Side-chain changes in a nanobody against a DUF458 protein

The target is a DUF458 domain-containing protein from the Patescibacteria group: MKAAFKTSNGQILKSEEVIQEIKNYMNADPKREYKIFIGTDSEELGNNRADFVTAIVVHRVGNGGRYFWHRSEFDKLHTIRDRIWQEVLTSLDIAKDFISFAKDFNLPEHKFEIHVDVSENGKTGSMIQGLVGIIRANDFEARIKPNSFAASTVADRHNHNYRNLVTK

The starting binder is a nanobody, numbered sequentially along its chain: QVQLVETGGGLVQAGGSLRLSCATSGFTSRLYVMGWYRQAPGKERELVASIYFNGVIDYADSVKGRFTISRDNAKNTISLEMNSLKPDDTAVYYCNIRDLRRNGSENWGQGTQVTVSS

The two are predicted to dock like this:
């Protein structure tokens, strides 16, 4: 997590501060079940560019959650497959950094998943085996649609093009 | 340092076949996509076929069933076998390789001319 993250209110946090906030959140109700999700969603910007939102979500099962998000942009994305690969690789990079930084924080017990914005029935369904394979090769659990929602939910709230084009 | 060299272009009559090859050097990433693109006079460059590091293949609709992309990892080459060629396939064909892990890591060959006469 070399990148700075933002809270839902836009406060900027360094990597250590994100993990400390997650630890504080879990310790506030330590008998609850916790899950951490990392996912990345993207939206085309034209000219083979796309906007990417990566979310770290800490979910208190049955009782809400917190999230942290980071925005990035990549170009030379010639196909939707290129864009989906970039989403997954970005999530993997952030997940690896998260695990590395979190070692010193002694987080309470939790489950950890990477969410992949692909479904078996979509145009990109043929990618599932490859995407899940690389996630699992890095010792993470993968979740696909319809049960993957972390990045898409956060992206909808912070989508740059959506907010600029729609006054809701 | 990354170099891509296309060979196999030429003049062929409609209905004929050609095989393009692309030799790569200097590329070291294990997470890549390679592909063939083409550009006809007055048109934008378009994807023809691509192959990802894990063997996933994609074809443009206009070439499905006629063209076959393949990869030889031992020789660091990809090939495009083009069958049932049409005059509309006339273009400069370019080889491309991109590192999936790095923004802006994209490399192009110089291109090879394919001309399909009626």
């Amino acid at each position: 997590m070399k990148a700075a993250f933002k809270t839902s209110n836009g406060q900027i946090l360094k990597s250590e501060e994100v993990i400390q906030e997650i630890k504080n959140y879990m310790n506030a109700d330590p008998k609850r079940e916790y899950k951490i999700f990392i996912g990345t969603d993207s939206e085309e910007l034209g000219n083979n560019r796309a906007d990417f939102v990566t979310a770290i979500v800490v979910h208190r099962v049955g009782n809400g959650g917190r999230y942290f998000w980071h925005r990035s942009e990549f170009d030379k994305l010639h196909t939707i497959r290129d864009r989906i690969w970039q989403e997954v690789l970005t999530s993997l990079d952030i997940a690896k950094d998260f695990i590395s930084f979190a070692k010193d924080f002694n987080l309470p017990e939790h489950k950890f998943e990477i969410h992949v914005d692909v479904s078996e029935n979509g145009k990109t369904g043929s990618m599932i085996q490859g995407l899940v394979g690389i996630i699992r090769a890095n010792d993470f659990e993968a979740r696909i649609k319809p049960n993957s929602f972390a990045a898409s939910t956060v992206a909808d709230r912070h989508n740059h093009n959506y907010r600029n084009l729609v006054t809701k | 340092q990354v170099q891509l060299v296309e060979t196999g272009g030429g003049l062929v009559q409609a209905g004929g076949s050609l095989r393009l090859s692309c030799a790569t050097s200097g590329f070291t990433s294990r997470l890549y996509v390679m592909g063939w693109y083409r550009q006809a006079p007055g048109k934008e460059r378009e994807l023809v076929a691509s192959i990802y590091f894990n063997g996933v293949i994609d074809y443009a609709d206009s070439v499905k069933g006629r063209f076959t992309i393949s990869r030889d990892n031992a020789k660091n080459t990809i090939s495009l076998e083009m069958n049932s060629l049409k005059p509309d396939d006339t273009a400069v064909y370019y080889c491309n390789i991109r590192d999936l892990r790095r923004n802006g890591s994209e490399n192009w060959g110089q291109g090879t001319q394919v001309t399909v006469s009626s």

All structures and binding outcomes here come from prediction, not measurement.

The first variant changes the binder's aspartate 58 to asparagine in CDR2, and arginine 98 to serine and leucine 100 to glutamine in CDR3. Asp58 and Arg98 form salt bridges with target Arg81 and Asp82, respectively, and Leu100 rests against target Trp85. The variant's predicted affinity sinks far below that of the starting design, which remains the running best. No reliable pose emerges, so the new contacts are unknown, but losing charge pairs together with a hydrophobic contact is a plausible cause.

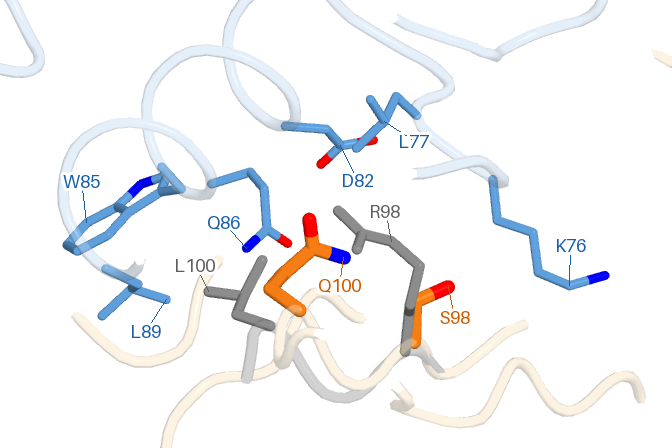
Leucine 100 to glutamine and arginine 98 to serine, overlaid on the earlier pose near target Lys76, Asp82 and Trp85, with old side chains gray, new ones orange and target residues blue. In every panel, a dashed line is a polar contact in that particular model; the description keeps to bonds found in a majority of the models.

The next variant changes leucine 31 to proline in CDR1, tyrosine 52 to phenylalanine in CDR2, and arginine 98 to tyrosine. Leu31 touches target Ile134. Tyr52 hydrogen-bonds to target Thr79 and Asp82 while lying against Arg81 and Trp85, and Arg98 pairs with the same Asp82. The model suggests that these changes leave affinity far lower than before. The binder cannot be placed with confidence. Phenylalanine lacks the hydroxyl and tyrosine lacks arginine's charge, so target Asp82 may be left without partners.

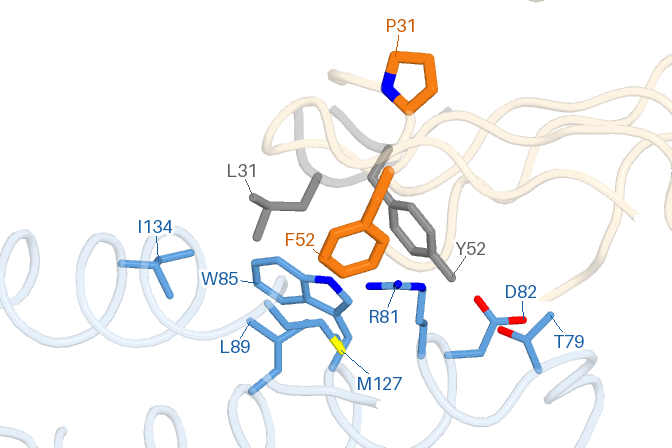
Tyrosine 52 to phenylalanine and leucine 31 to proline, overlaid on the earlier pose near target Thr79, Asp82 and Ile134.

Aspartate 58 to glycine is combined with two CDR3 changes, glycine 104 to asparagine and glutamate 106 to aspartate. Asp58 pairs with target Arg81, Gly104 grazes target Asp75 and Lys76, and Glu106 lies against target Lys76 and hydrogen-bonds to His78. The predicted effect on binding is an impairment. The pose is uncertain, though glycine cannot keep the salt bridge and the shorter acid may not reach the histidine.

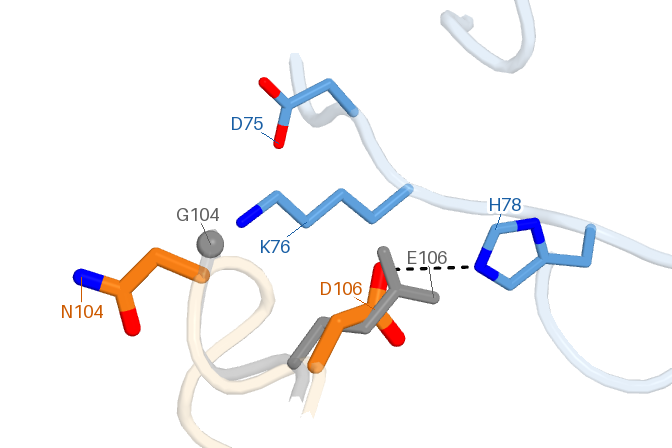
Glutamate 106 to aspartate and glycine 104 to asparagine, with target Asp75, Lys76 and His78.

Another variant changes tyrosine 52 to phenylalanine, valine 56 to phenylalanine and glutamate 106 to tyrosine. Tyr52 bonds to target Thr79 and Asp82, Val56 in CDR2 brushes target Arg81, and Glu106 bonds to target His78. Next to the running best, this variant is predicted to bind far worse. It has no dependable pose. The missing hydroxyl is again a suspect, although the added rings could also crowd the interface.

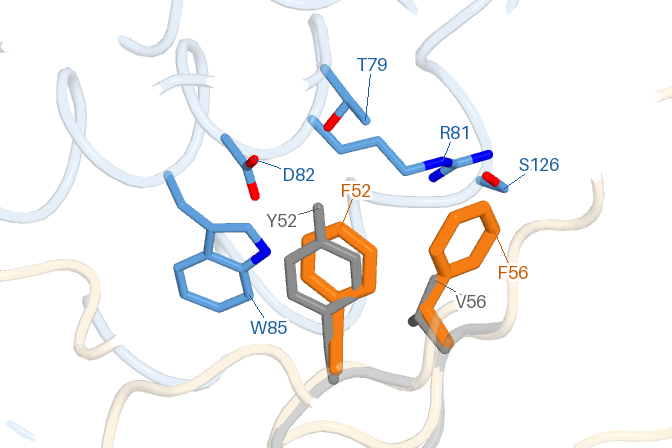
Tyrosine 52 and valine 56 each changed to phenylalanine, overlaid on the earlier pose near target Thr79, Arg81 and Asp82.

Tyrosine 52 to glutamate comes with arginine 101 to methionine and glutamate 106 to aspartate. Tyr52 and Glu106 bond to target Asp82 and His78, respectively, while Arg101 in CDR3 only just reaches target Leu89. Computed affinity following these changes turns out far lower. The new contacts are unresolved, but an acid at position 52 gives up the ring and could repel target Asp82.

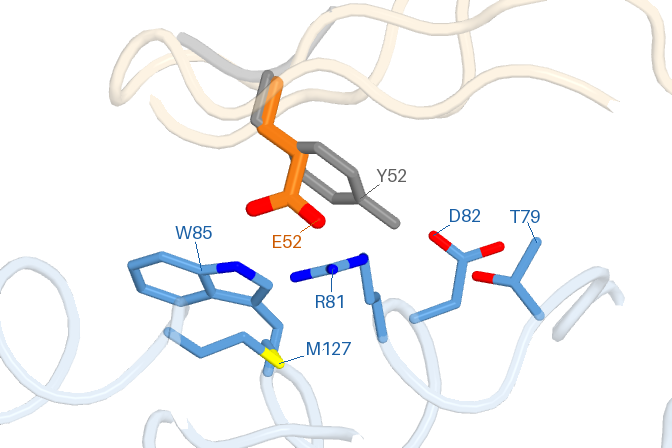
Tyrosine 52 to glutamate, overlaid on the earlier pose near target Arg81, Asp82 and Trp85.

The next changes are leucine 31 to phenylalanine, phenylalanine 53 to aspartate and glycine 104 to serine. Leu31 meets target Ile134, Phe53 in CDR2 leans on target Trp85, and Gly104 skims target Asp75 and Lys76. This variant's modelled affinity falls below the running best. Its placement is unreliable, but a charged aspartate is probably a poor substitute for a ring beside tryptophan.

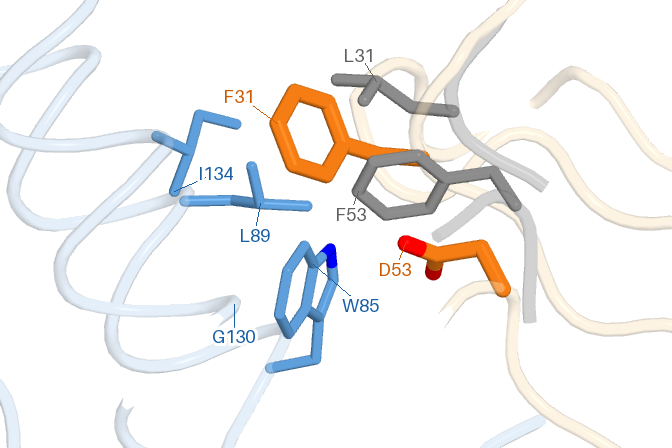
Leucine 31 to phenylalanine and phenylalanine 53 to aspartate, with target Trp85, Leu89 and Ile134.

Tyrosine 52 to glutamine, arginine 98 to serine and glutamate 106 to alanine are made together. Tyr52 and Arg98 both engage target Asp82, and Glu106 contacts target Lys76 and His78. The model puts affinity far lower than before and settles on no clear pose. Glutamine can hydrogen-bond but has no ring, and serine and alanine are short, so packing and polar contacts probably both suffer.

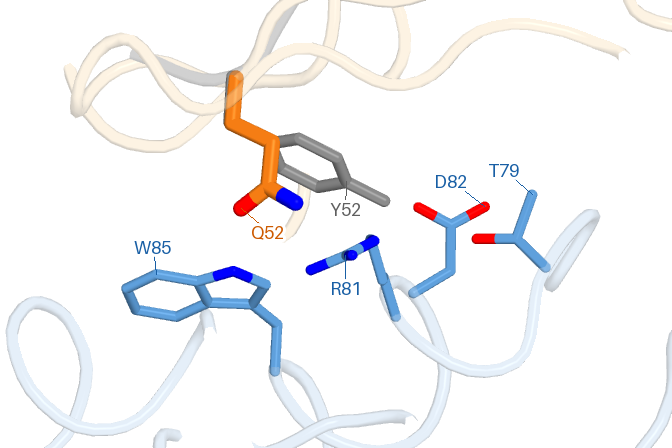
Tyrosine 52 to glutamine, overlaid on the earlier pose near target Thr79, Arg81, Asp82 and Trp85.

The following variant changes aspartate 58 to asparagine, leucine 100 to isoleucine and asparagine 103 to alanine. Asp58 pairs with target Arg81 and Leu100 touches target Trp85. Asn103 in CDR3 sits against Phe74 and bonds to the backbone of Asp75, both on a target strand. The expected result is a large impairment of binding. With no trustworthy pose the cause is open, but even these modest changes remove a charge, move a side-chain branch and delete a hydrogen-bonding amide.

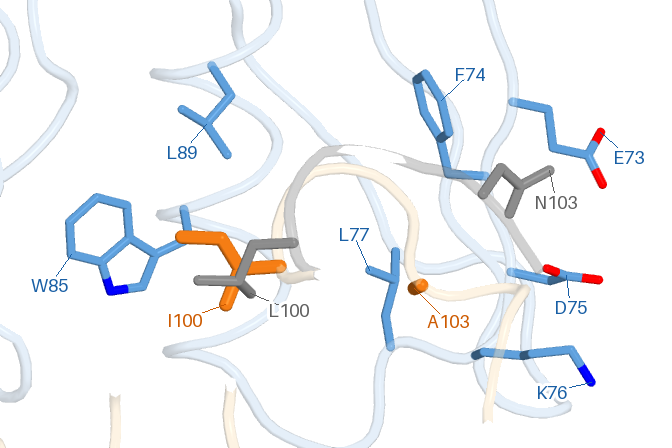
Asparagine 103 to alanine and leucine 100 to isoleucine, overlaid on the earlier pose near target Phe74, Asp75 and Trp85.

Asparagine 54 to proline joins aspartate 58 to glutamate and asparagine 103 to serine. Asn54 in CDR2 lightly touches target Trp85 and Gly130, Asp58 pairs with target Arg81, and Asn103 holds the target strand. Compared with the running best, the variant is predicted to bind worse. Its contacts cannot be assigned. Proline may strain CDR2, while the other changes preserve polarity but alter reach.

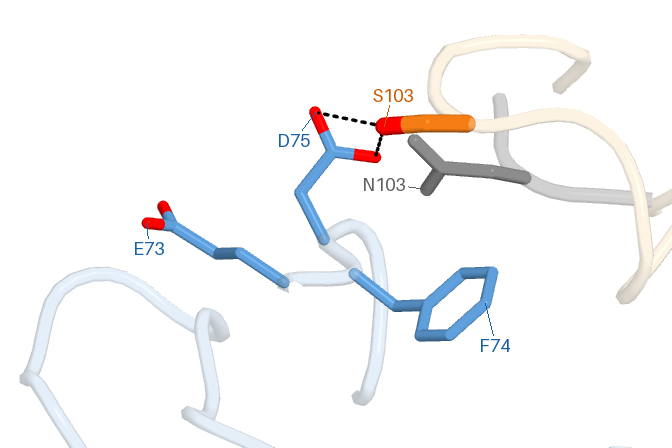
Asparagine 103 to serine, with target Glu73, Phe74 and Asp75.

Next come tyrosine 52 to glycine, leucine 100 to valine and arginine 101 to methionine. Tyr52 and Leu100 both lie against target Trp85, and Arg101 grazes target Leu89. Predicted affinity turns out far lower. No convincing pose is found, perhaps because the smaller residues uncover the tryptophan and the tyrosine's hydrogen bonds are gone.

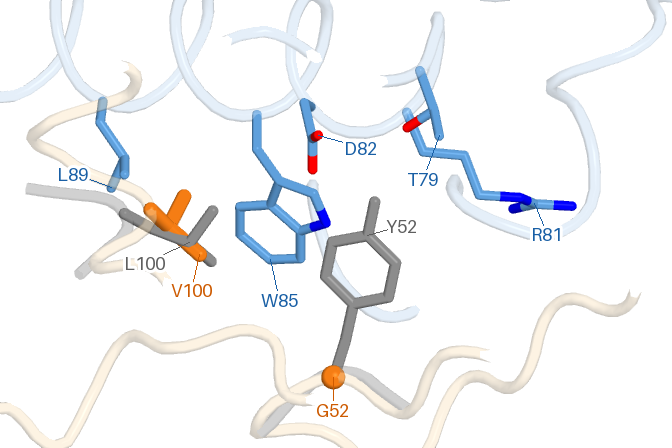
Tyrosine 52 to glycine and leucine 100 to valine, overlaid on the earlier pose near target Asp82, Trp85 and Leu89.

Another variant changes phenylalanine 53 to tyrosine, asparagine 103 to glycine and glutamate 106 to serine. Phe53 touches target Trp85, while Asn103 and Glu106 hydrogen-bond to the target's Asp75 backbone and His78, respectively. The variant's computed affinity drops far below the running best. The pose is in doubt. CDR3 may lose its grip, and a cost from the added hydroxyl at position 53 cannot be excluded.

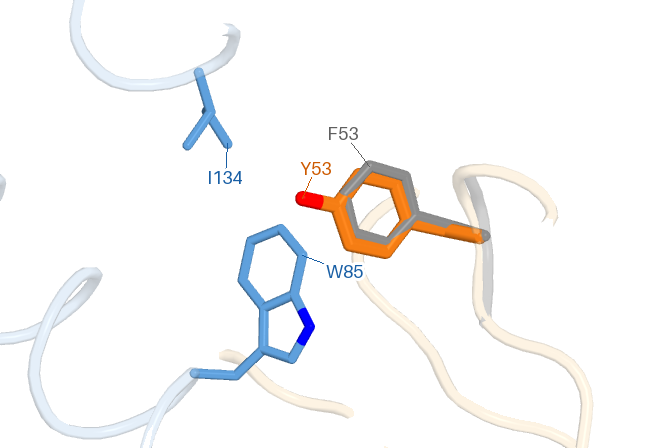
Phenylalanine 53 to tyrosine, overlaid on the earlier pose near target Trp85 and Ile134.

Leucine 31 to lysine accompanies aspartate 58 to glutamate and arginine 98 to leucine. Leu31 contacts target Ile134, and Asp58 and Arg98 pair with target Arg81 and Asp82. The model suggests that affinity ends up far lower than before, with no secure placement. Leucine cannot supply arginine's polar contacts, and lysine may bring a charge to a nonpolar patch.

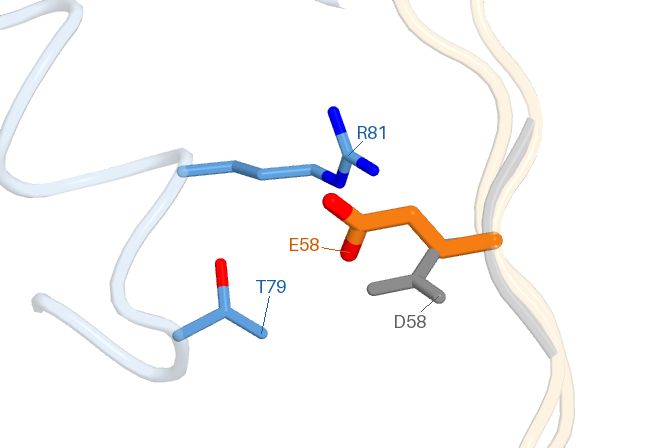
Aspartate 58 to glutamate, overlaid on the earlier pose near target Thr79 and Arg81.

The next variant changes leucine 31 to isoleucine, valine 33 to isoleucine and asparagine 54 to aspartate. Leu31 contacts target Ile134, Val33 in CDR1 just reaches target Asp82, and Asn54 brushes target Trp85 and Gly130. The predicted effect on binding is an improvement, and this variant replaces the starting design as the running best, carrying all three changes forward.

Ile31 now rests on target Leu89, Ile33 fits against target Asp82, and Asp54 remains at the fringe. Framework Tyr37 gains a hydrogen bond to target His78, while Tyr52 loses its bond to the backbone of target Asp82. A closer fit from similar hydrophobic side chains may explain the gain, although no single change can be credited.

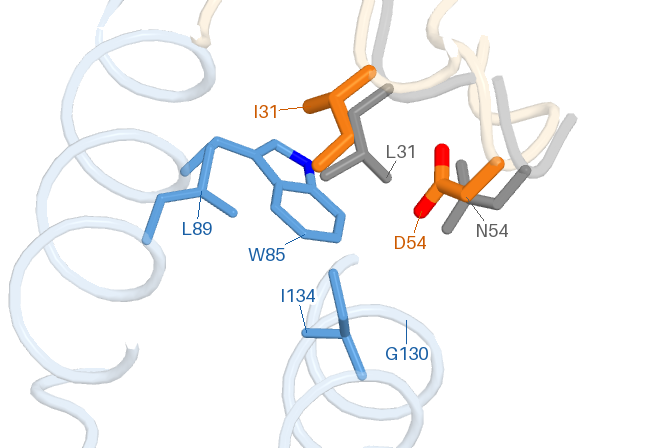
Leucine 31 to isoleucine and asparagine 54 to aspartate, with target Trp85, Leu89, Gly130 and Ile134.

Tyrosine 32 to isoleucine and methionine 34 to glycine in CDR1 are then combined with aspartate 99 to alanine in CDR3. None of the old residues keeps a consistent contact with the target. Next to the running best, this variant is predicted to bind far better, and it takes over with all three changes.

The binder shifts on the target. Ile32 nestles against target Trp85, Leu89 and Ile134, Ala99 grazes that Leu89, and Gly34 makes no lasting contact. Binder Ile33, Leu47 and Phe53 gain packing with target Trp85, His78 and Ile134, respectively. In exchange, Ile31 leaves target Leu89, Tyr37 loses its new hydrogen bond, and Asp58 stops packing against target Arg81 but keeps the salt bridge. Better coverage of the hydrophobic patch is a likely reason for the gain. The changes at 34 and 99 may help the loops rearrange, but their share cannot be separated from that of Ile32.

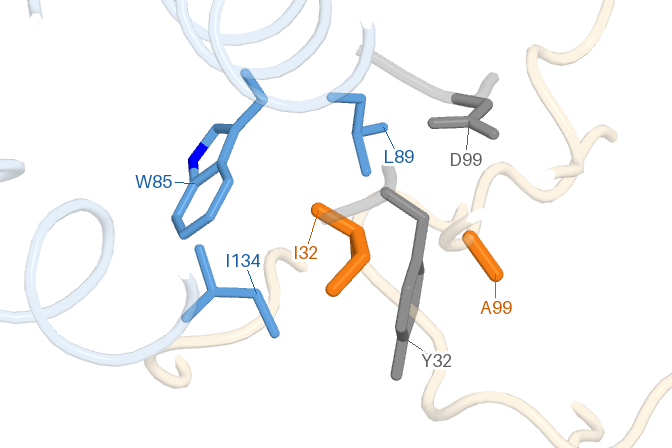
Tyrosine 32 to isoleucine and aspartate 99 to alanine near target Trp85, Leu89 and Ile134, with the old binder overlaid on the new pose.

The following variant changes isoleucine 33 to leucine, leucine 100 to histidine and serine 105 to leucine. Ile33 lies against target Asp82 and Trp85, Leu100 now meets target Leu92 and Lys96, and Ser105 in CDR3 skims target Lys76. Modelled affinity turns out far lower, so the running best stands. No pose is well supported. The more polar histidine may suit this helical surface poorly, and different branching at position 33 may spoil the fit.

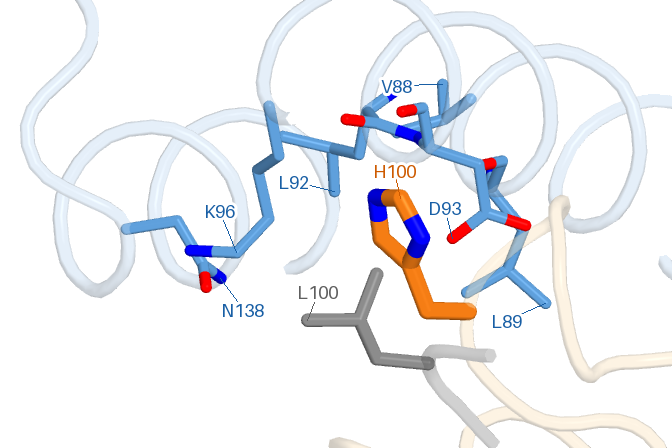
Leucine 100 to histidine, overlaid on the earlier pose near target Leu89, Leu92 and Lys96.

Tyrosine 52 to asparagine is tried with aspartate 54 to asparagine and aspartate 58 to isoleucine. Tyr52 still bonds to target Thr79 and Asp82, Asp54 now rests against target Trp85, and Asp58 pairs with target Arg81. The variant's predicted affinity sinks far below the running best. Its contacts are unknown, but losing the tyrosine and the salt bridge together is a reasonable explanation.

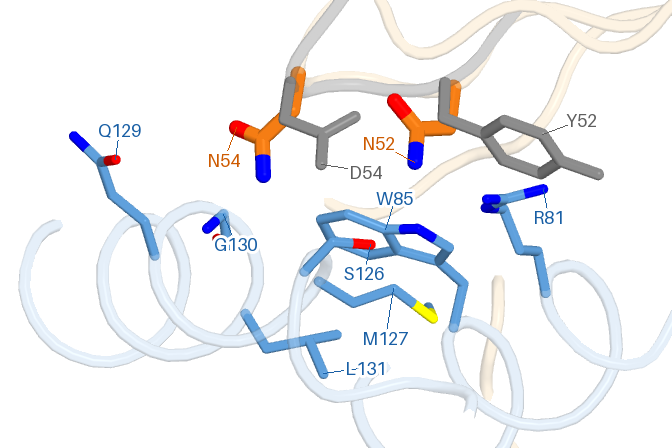
Tyrosine 52 and aspartate 54 each changed to asparagine, overlaid on the earlier pose near target Arg81, Trp85 and Gly130.

The best design overall differs from the start by Ile31, Ile32, Ile33, Gly34, Asp54 and Ala99. It has a confidently modelled interface and is predicted to bind far better than the starting design. Its sequence is: QVQLVETGGGLVQAGGSLRLSCATSGFTSRIIIGGWYRQAPGKERELVASIYFDGVIDYADSVKGRFTISRDNAKNTISLEMNSLKPDDTAVYYCNIRALRRNGSENWGQGTQVTVSS

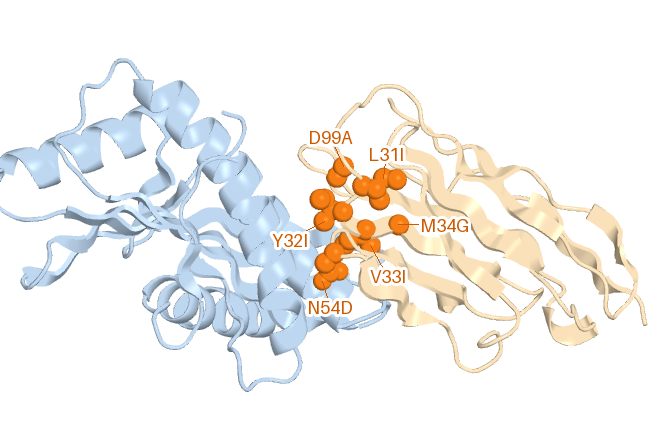
The whole final complex, with the target pale blue, the binder pale orange and side chains that differ from the start as orange spheres.

The predictions favor a binder that covers the target's helical patch of Trp85, Leu89 and Ile134 with hydrophobic side chains, here isoleucines at 32 and 33 and phenylalanine at 53. Beside that patch they favor tyrosine at 52, whose ring meets target Arg81 and Trp85 while its hydroxyl bonds to target Thr79 and Asp82, and aspartate at 58 to pair with target Arg81.

In CDR3, the favored design uses Arg98 to hydrogen-bond to target Gln86 and the backbone of target Asp75 and Lys76, Leu100 to cover target Leu92 and Lys96, and Arg101 to form salt bridges with target Asp93 and Asp97. Binder Asn103 rests on target Phe74, the backbones of Gly104 and Glu106 bond to target Lys76, and framework Tyr37 and Leu47 lie against target His78.

The predictions argue most strongly against replacing binder Tyr52, Arg98 or Leu100, since every variant that does so fares far worse, even with a close chemical relative. Variants that replace Phe53, Asp58, Asn103 or Glu106 also lose ground. Because the changes always come in groups, these preferences are inferences. The predicted gains come from keeping those residues and reshaping their lightly engaged neighbors, chiefly with branched hydrophobic side chains in CDR1.